# Designing a minibinder for an M20/M25/M40 metallo-hydrolase

The starting design is a 65-residue helical minibinder that rests two helices and a loop against its target, an M20/M25/M40 family metallo-hydrolase from Actinomycetes. All structures and outcomes here are computed predictions, with no binding measured.

Target: MNDPWDPVALLAEIAPIGVDTERGGWSRHAFDEHDDALRAWFVERASALGLEVEADRNGNVWAHWGRGPGTIAVGSHLDSVPGGGALDGPLGVVSALTAVARLKAEGAKPAAPIAVAVFAEEEGSRFGVACLGSKLMAGQIEPARAAALSGADGVCLADAARAHGIDPARFGRD

Starting binder: MIYTLKKLLMEIAFEVFLRLRDDDDDDAIEEIIQSFRNSFVLDGDEPLYSEEEIEKFEERIRRSQ

Predicted starting complex, target first:
């Protein structure tokens, strides 16, 4: 392993997670075991870059390079549609991690803080509403409505969130 | 600073495309363009890149074939 921040190498690290042998491609659904592994991977890699990592009240994960007014935030996601491709979502996360690594290696001091976000349930494959985590954050969906959304397995968002330490009573604009 | 970051992100995505592309697979090209469009958002669901910027990226991808 030559460059731990090479974007193709980063994609290769997550390639085994959520492989869909029936459809081909990947199936990585919000708050499933694959999503758990991907979120842990992101936390580890972002922390290794020296970014401060936190989850917000809606289950989105944030990696901060500095804090303060004028923060430049960019985001993507790690969940997929059933049988999804390798790049939709992960390209954005990997590119953001690689970009931060290259700027730090060059000694860059960004004029404004930078934040990298991984938004929860962007594809809407489990709970039926696309961009669910970012909509909750922006106040674009009523929290009680979101909490009651159910997947095909009958598990509602509220229960899935509780299983992951996220209090659905705290869903909302952030 | 934001447009230095935007340029860097676009160059990294293009680098990934070049290293992973499957020649003559138009579906793979379309997947990468769609992935680029969907993978970079500002402050939640606001697009980081304008449609003009996406079109330039798409043109660059197709020209590299």
């Amino acid at each position: 392993m030559n460059d731990p921040w090479d974007p193709v190498a980063l994609l290769a690290e997550i390639a085994p997670i959520g492989v869909d042998t029936e459809r081909g491609g990947w199936s990585r659904h919000a708050f499933d075991e694959h999503d758990d592994a991907l979120r842990a991977w992101f936390v580890e890699r972002a922390s290794a870059l020296g970014l401060e990592v936190e989850a917000d009240r809606n289950g989105n994960v944030w990696a901060h390079w500095g804090r303060g007014p004028g923060t430049i935030a960019v985001g993507s996601h790690l969940d997929s549609v059933p049988g999804g491709g390798a790049l939709d979502g992960p390209l954005g996360v990997v590119s953001a991690l690689t970009a931060v690594a290259r700027l730090k290696a060059e000694g860059a001091k960004p004029a404004a803080p930078i934040a990298v976000a991984v938004f929860a349930e962007e594809e809407g494959s489990r709970f039926g509403v696309a961009c669910l985590g970012s909509k909750l954050m922006a106040g674009q969906i009523e929290p009680a409505r979101a909490a009651a959304l159910s997947g095909a397995d009958g598990v509602c968002l509220a229960d899935a969130a509780r299983a992951h330490g996220i209090d659905p009573a705290r869903f909302g604009r952030d | 600073m934001i447009y230095t970051l935007k340029k860097l992100l676009m160059e990294i995505a293009f680098e990934v495309f070049l290293r992973l592309r499957d020649d003559d697979d138009d579906d793979a090209i379309e997947e990468i363009i769609q992935s680029f469009r969907n993978s970079f958002v500002l402050d939640g669901d606001e697009p980081l890149y304008s449609e003009e910027e996406i079109e330039k990226f798409e043109e660059r991808i197709r020209r590299s074939q």

The binder's first helix covers target L91, A96, A99 and L103, its second meets target L87, and the following loop runs along target G75. Each variant modifies the template, the best design so far, and its replacements carry forward only if it becomes the new template. Replacements always name binder residues.

## Variant 1

Problem: N38 grazes target D88, S39 hydrogen-bonds to target S76 and G89, and F40 lies against target G92 and S95. What does N38S/S39I/F40Y do?

Solution: It is predicted to improve binding and becomes the template. S38 hydrogen-bonds to target S76 and H77, and I39 covers target G92. Y40 reaches target F119 and E122 and takes over binder V41's backbone bond to target G75. The loop apparently slips by one residue into a better fit.

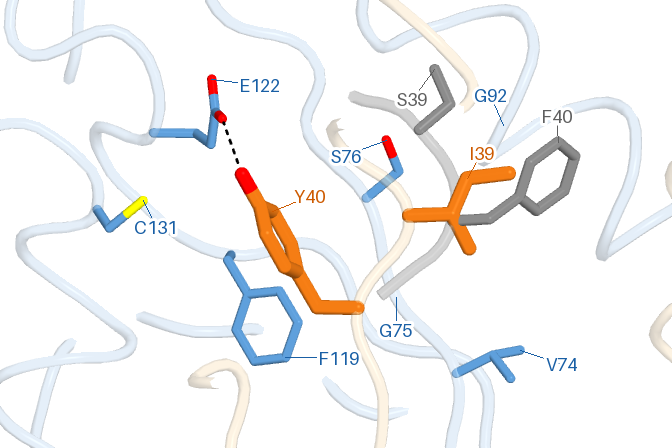
F40Y and S39I near target G75, G92 and E122, with the old binder overlaid on the new pose (old side chains gray, new orange, target blue). The close-ups each come from a single predicted structure, whose polar contacts are dashed; only those that persist from model to model count as bonds in the text.

## Variant 2

Problem: L5 contacts target V74, A28 skims target L87, and Y40 hydrogen-bonds to target E122. How does L5D/A28I/Y40K fare?

Solution: It scores below the template. K40 keeps the backbone bond but misses target E122, D5 leaves target V74, and I28 adds little. Losing the tyrosine or charging a nonpolar site could be responsible.

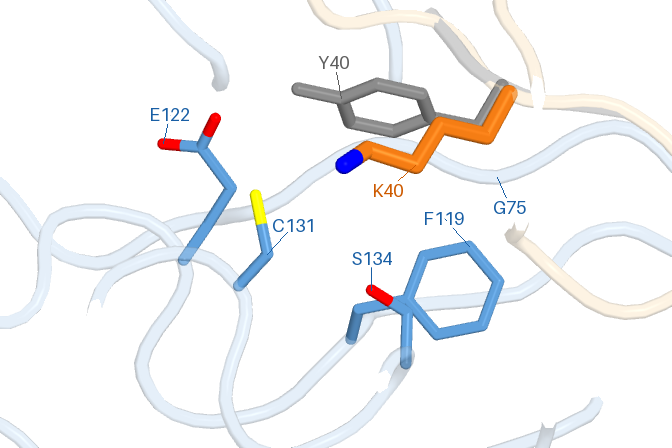
Y40K beside target G75, F119 and E122.

## Variant 3

Problem: I12 nestles among target P7, S95, T98 and A99, R19 pairs with target D6, and S35 hydrogen-bonds to the target backbone around G89. What follows from I12W/R19Y/S35K?

Solution: Binding is predicted to be severely impaired, and the binder cannot be reliably placed. Larger side chains may overcrowd the interface, but there are no contacts to check this against.

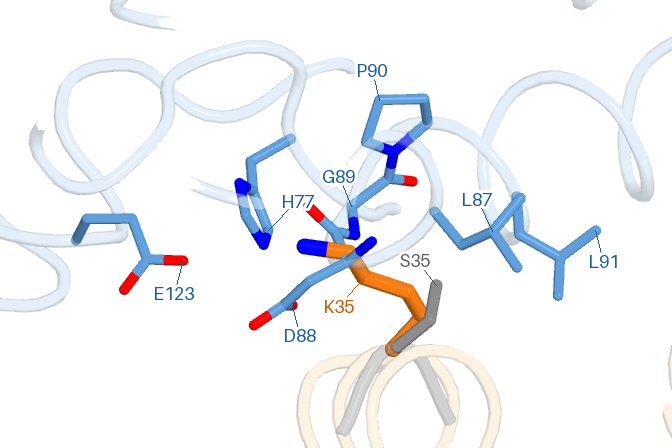
S35K, overlaid on the earlier pose, near target L87, D88 and G89.

## Variant 4

Problem: E15 and R19 form salt bridges with target R102 and D6, while S38 bonds to target H77. Does E15W/R19F/S38H help or hurt?

Solution: It is expected to hurt badly. W15 hydrogen-bonds to target D6 and F19 touches target V8, but these contacts probably cannot repay the loss of the salt bridges and serine's bonds.

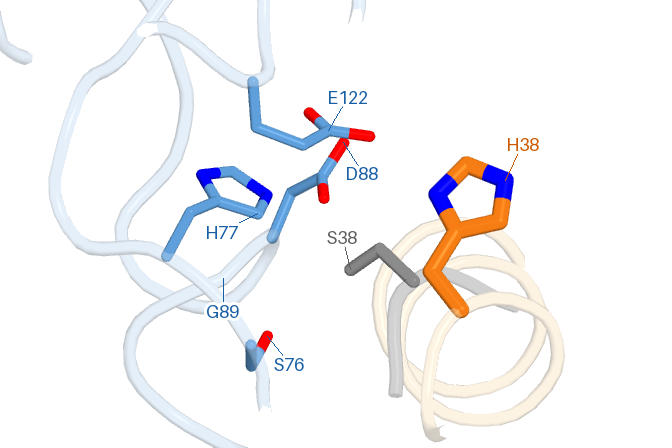
S38H near target S76, H77 and E122.

## Variant 5

Problem: R19 pairs with target D6, S38 bonds to target S76 and H77, and V41 brushes target A73. What about R19E/S38N/V41L?

Solution: The set is predicted to destabilize the complex. E19 loses the salt bridge, N38 turns to target D88, and L41 stays peripheral. The lost polar partners are the likely cost.

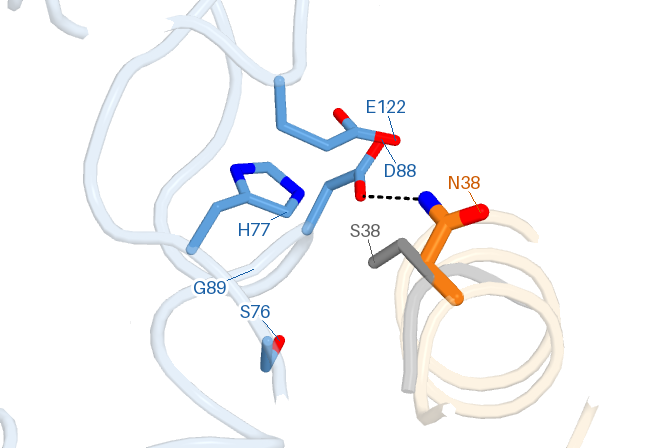
S38N among target S76, H77 and D88.

## Variant 6

Problem: Y40 rests against target F119 and E122, while D43 and D45 lightly touch target M137 and Q140, respectively. Where does Y40D/D43Q/D45L rank?

Solution: It scores below the template. L45 finds target S134 and A138, but Q43 has no steady partner and D40 retains only its backbone bond. Aspartate presumably cannot cover the surface that the ring does.

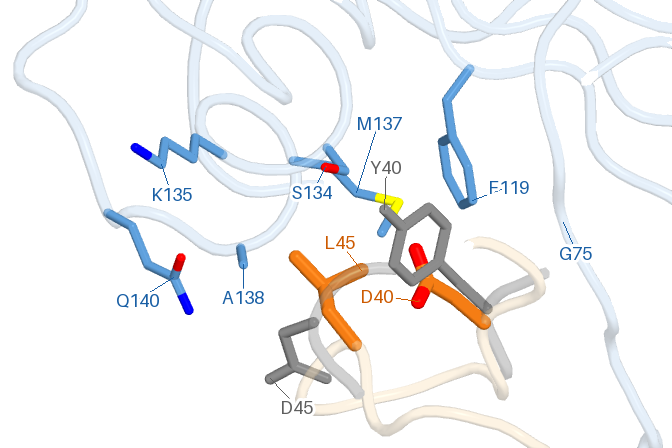
Y40D and D45L with target G75, F119, S134 and A138.

## Variant 7

Problem: The backbone of G44 hydrogen-bonds to target S134. What does G44L change?

Solution: This replacement is predicted to impair binding. L44 contacts target F119, S134 and M137, but the hydrogen bond disappears. Glycine may allow a loop shape that leucine resists.

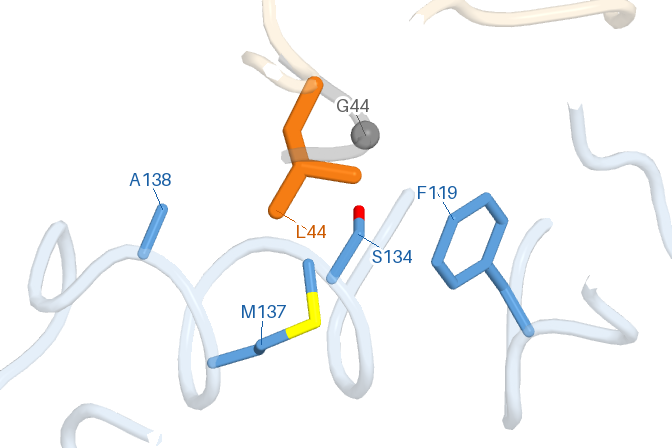
G44L near target F119, S134 and M137.

## Variant 8

Problem: I2 touches target I72, E31 hydrogen-bonds to the backbone of target L87 and D88, and S38 bonds to target H77. How does I2R/E31N/S38L compare?

Solution: It is expected to hurt. The binder shifts, with R2 still against target I72 and N31 bonding to target D88. L38 has no hydroxyl to offer, so lost polar anchors may explain the result.

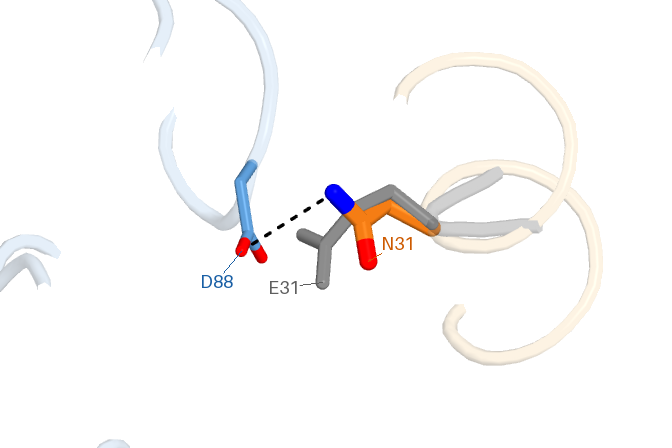
E31N beside target D88, with the old binder overlaid on the new pose.

## Variant 9

Problem: E15 pairs with target R102, while A28 and F36 graze target L87 and L91. What is the effect of E15K/A28S/F36W?

Solution: The complex is predicted to be strongly destabilized. W36 settles against target L91, but K15 and S28 lack lasting contacts. Charge reversal beside target R102 is the likeliest cause, though it is not tested alone.

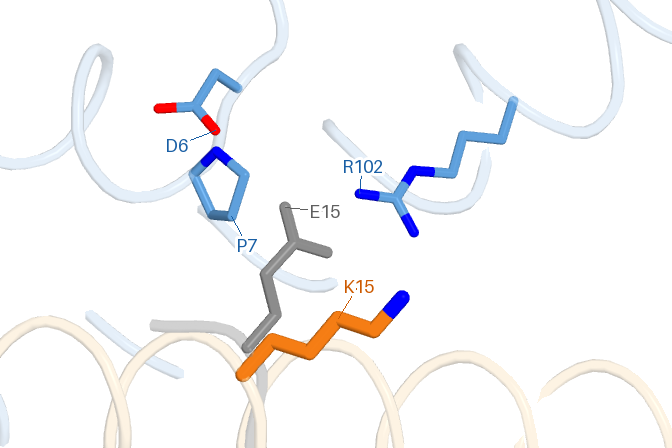
E15K near target D6, P7 and R102.

## Variant 10

Problem: V41 only brushes target A73. How does V41D fare?

Solution: It scores above the template and takes its place. D41 makes little contact itself, while binder L42 trades a backbone bond to target A73 for packing against target W62 and A73. The benefit may come indirectly, through this neighbor.

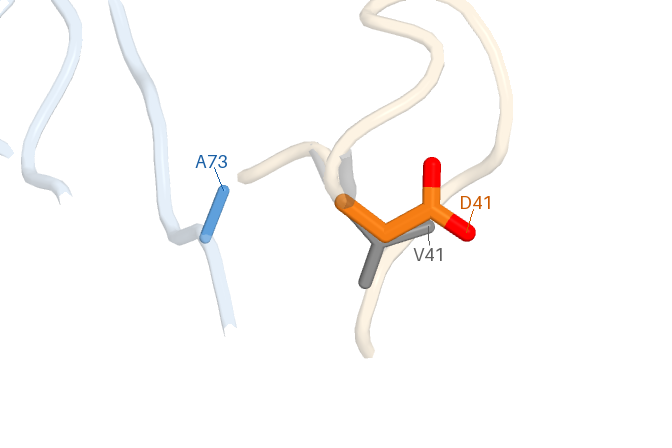
V41D beside target A73.

## Variant 11

Problem: L5 contacts target V74, R19 pairs with target D6, and S38 bonds to target H77. What does L5I/R19E/S38N do?

Solution: It is predicted to impair binding. I5 moves to target I72 and I114, E19 loses the salt bridge, and N38 switches to target D88. The echo of variant 5 casts suspicion on the shared R19E/S38N.

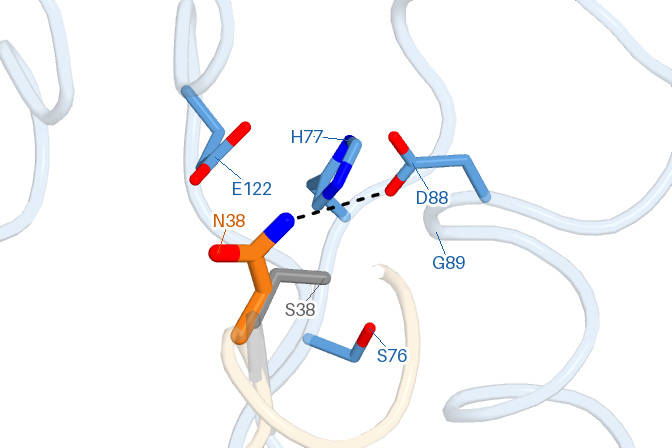
S38N near target H77, D88 and E122.

## Variant 12

Problem: I2 lies against target I72, and I61, in the third helix, has no steady target partner. Does I2L/I61L matter?

Solution: The pair is predicted to stabilize the complex, giving a new template. L2 still meets target I72, while binder F36 and Y40 gain contacts with target L91 and C131. The replaced residues' own contacts do not explain the gain.

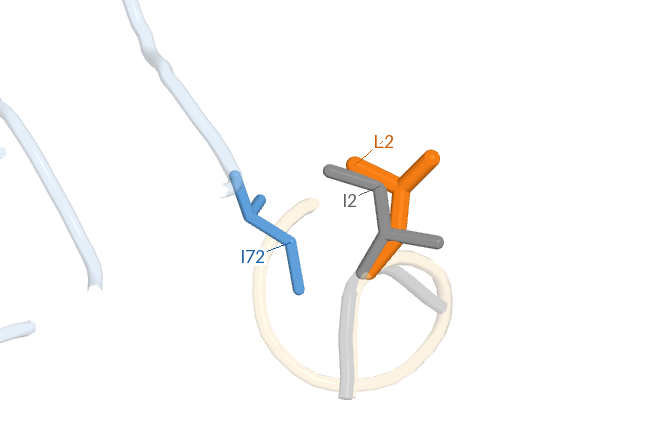
I2L against target I72.

## Variant 13

Problem: L2 touches target I72, L5 target V74, and L42 target W62 and A73. Where does L2M/L5N/L42Y land?

Solution: It scores far below the template. M2 and Y42 preserve the old contacts, but N5 leaves target V74. As in variant 2, a polar residue seems ill suited to this nonpolar site.

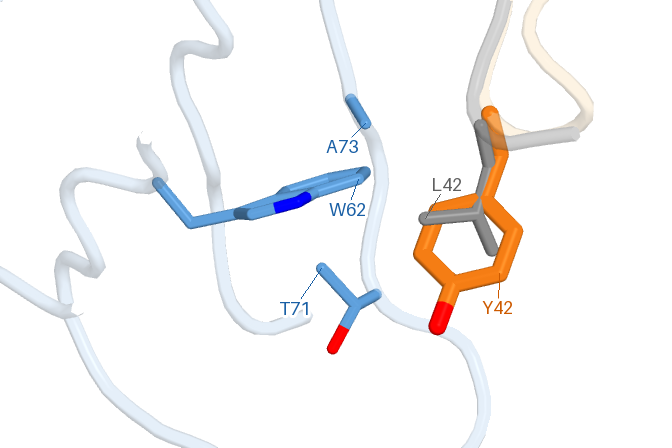
L42Y with target W62, T71 and A73.

## Variant 14

Problem: E31 bonds to the target backbone despite the like charge of nearby target D88, which Q34 skims, and I39 covers target G92. What comes of E31R/Q34Y/I39Y?

Solution: It is expected to hurt greatly. R31 gains a salt bridge to target D88 but forfeits the backbone bonds, Y34 adds little, and Y39 reaches target V74, which binder L5 loses. The new contacts seem to displace better ones.

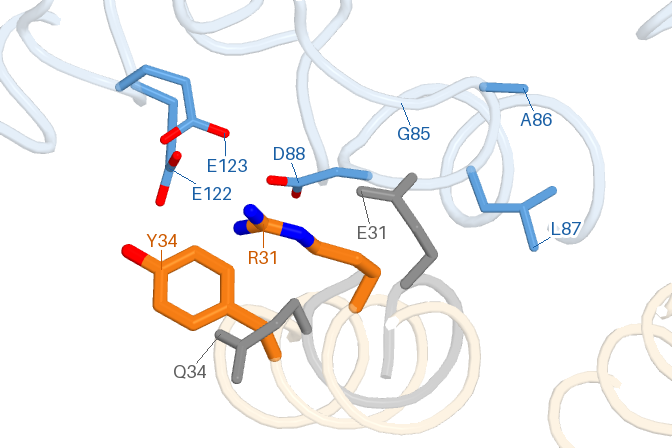
E31R and Q34Y near target L87, D88 and E122.

## Variant 15

Problem: L8 rests on target A99 and L103, and L42 on target W62 and A73. How does L8G/L42I compare?

Solution: It scores about level, so the template stays. G8 loses its contacts, while I42 adds target T71. Either L8 is dispensable or the replacements offset each other.

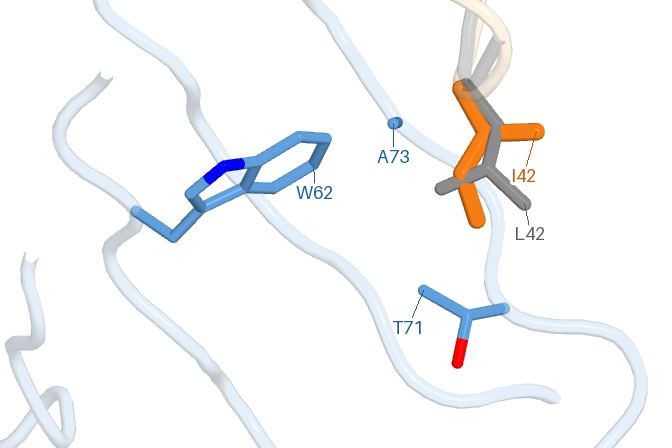
L42I beside target W62, T71 and A73.

## Variant 16

Problem: M1 contacts target I72, P110 and I114, and I12 sits among target P7, S95, T98 and A99. What about M1G/I12N?

Solution: Predicted binding is essentially unchanged, and the template stands. G1 retains little contact, but N12 hydrogen-bonds to target S95 and R102, perhaps compensating for lost packing.

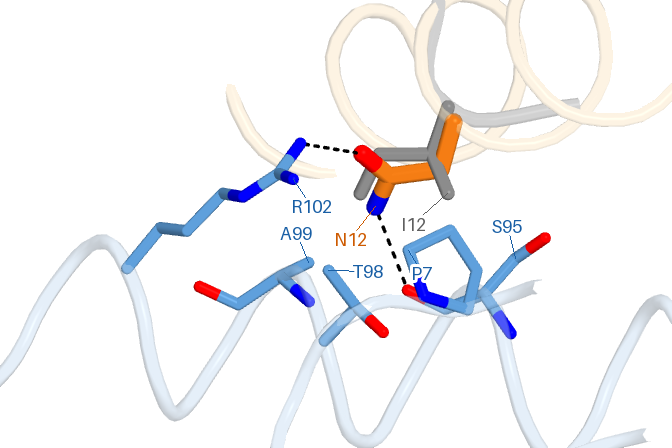
I12N near target S95, T98 and R102.

## Variant 17

Problem: L9 fits against target V74, S95 and A96. What does L9K do?

Solution: This replacement alone is predicted to impair binding sharply. K9 hydrogen-bonds to target G92 and S95 but leaves target V74. Burying a charge probably costs more than those bonds return.

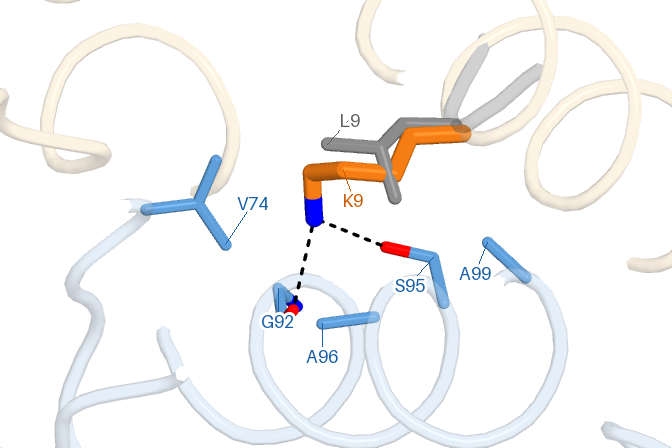
L9K among target V74, G92, S95 and A96.

## What this target wants

The best design is variant 12, which carries I2L/N38S/S39I/F40Y/V41D/I61L and scores far above the start.

Final binder: MLYTLKKLLMEIAFEVFLRLRDDDDDDAIEEIIQSFRSIYDLDGDEPLYSEEEIEKFEERLRRSQ

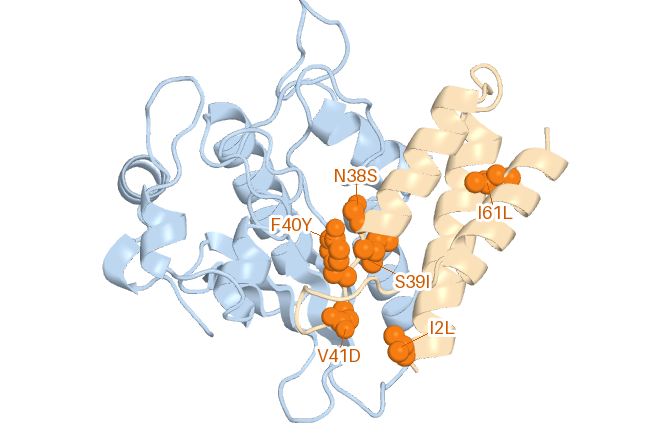
The final complex, with the target pale blue, the binder pale orange and side chains that differ from the start as orange spheres.

In the binder's first helix, the predictions favor nonpolar L5 and L9 against target V74, with acidic E15 and basic R19 facing target R102 and D6. In the second, they favor E31 and small polar S35 bonding to the target backbone, and S38 bonding to target H77. In the loop, they favor nonpolar I39 and L42, aromatic Y40 against target F119 and E122, aspartate at 41 and glycine at 44. Binder positions 1, 8 and 12 appear more tolerant.

Only the preferences at 9, 41 and 44 rest on single replacements, and the rest are inferred from combinations. The predictions argue against burying charge, reversing the salt-bridging residues, enlarging the small interface residues, or giving up established hydrogen bonds merely to add bulk.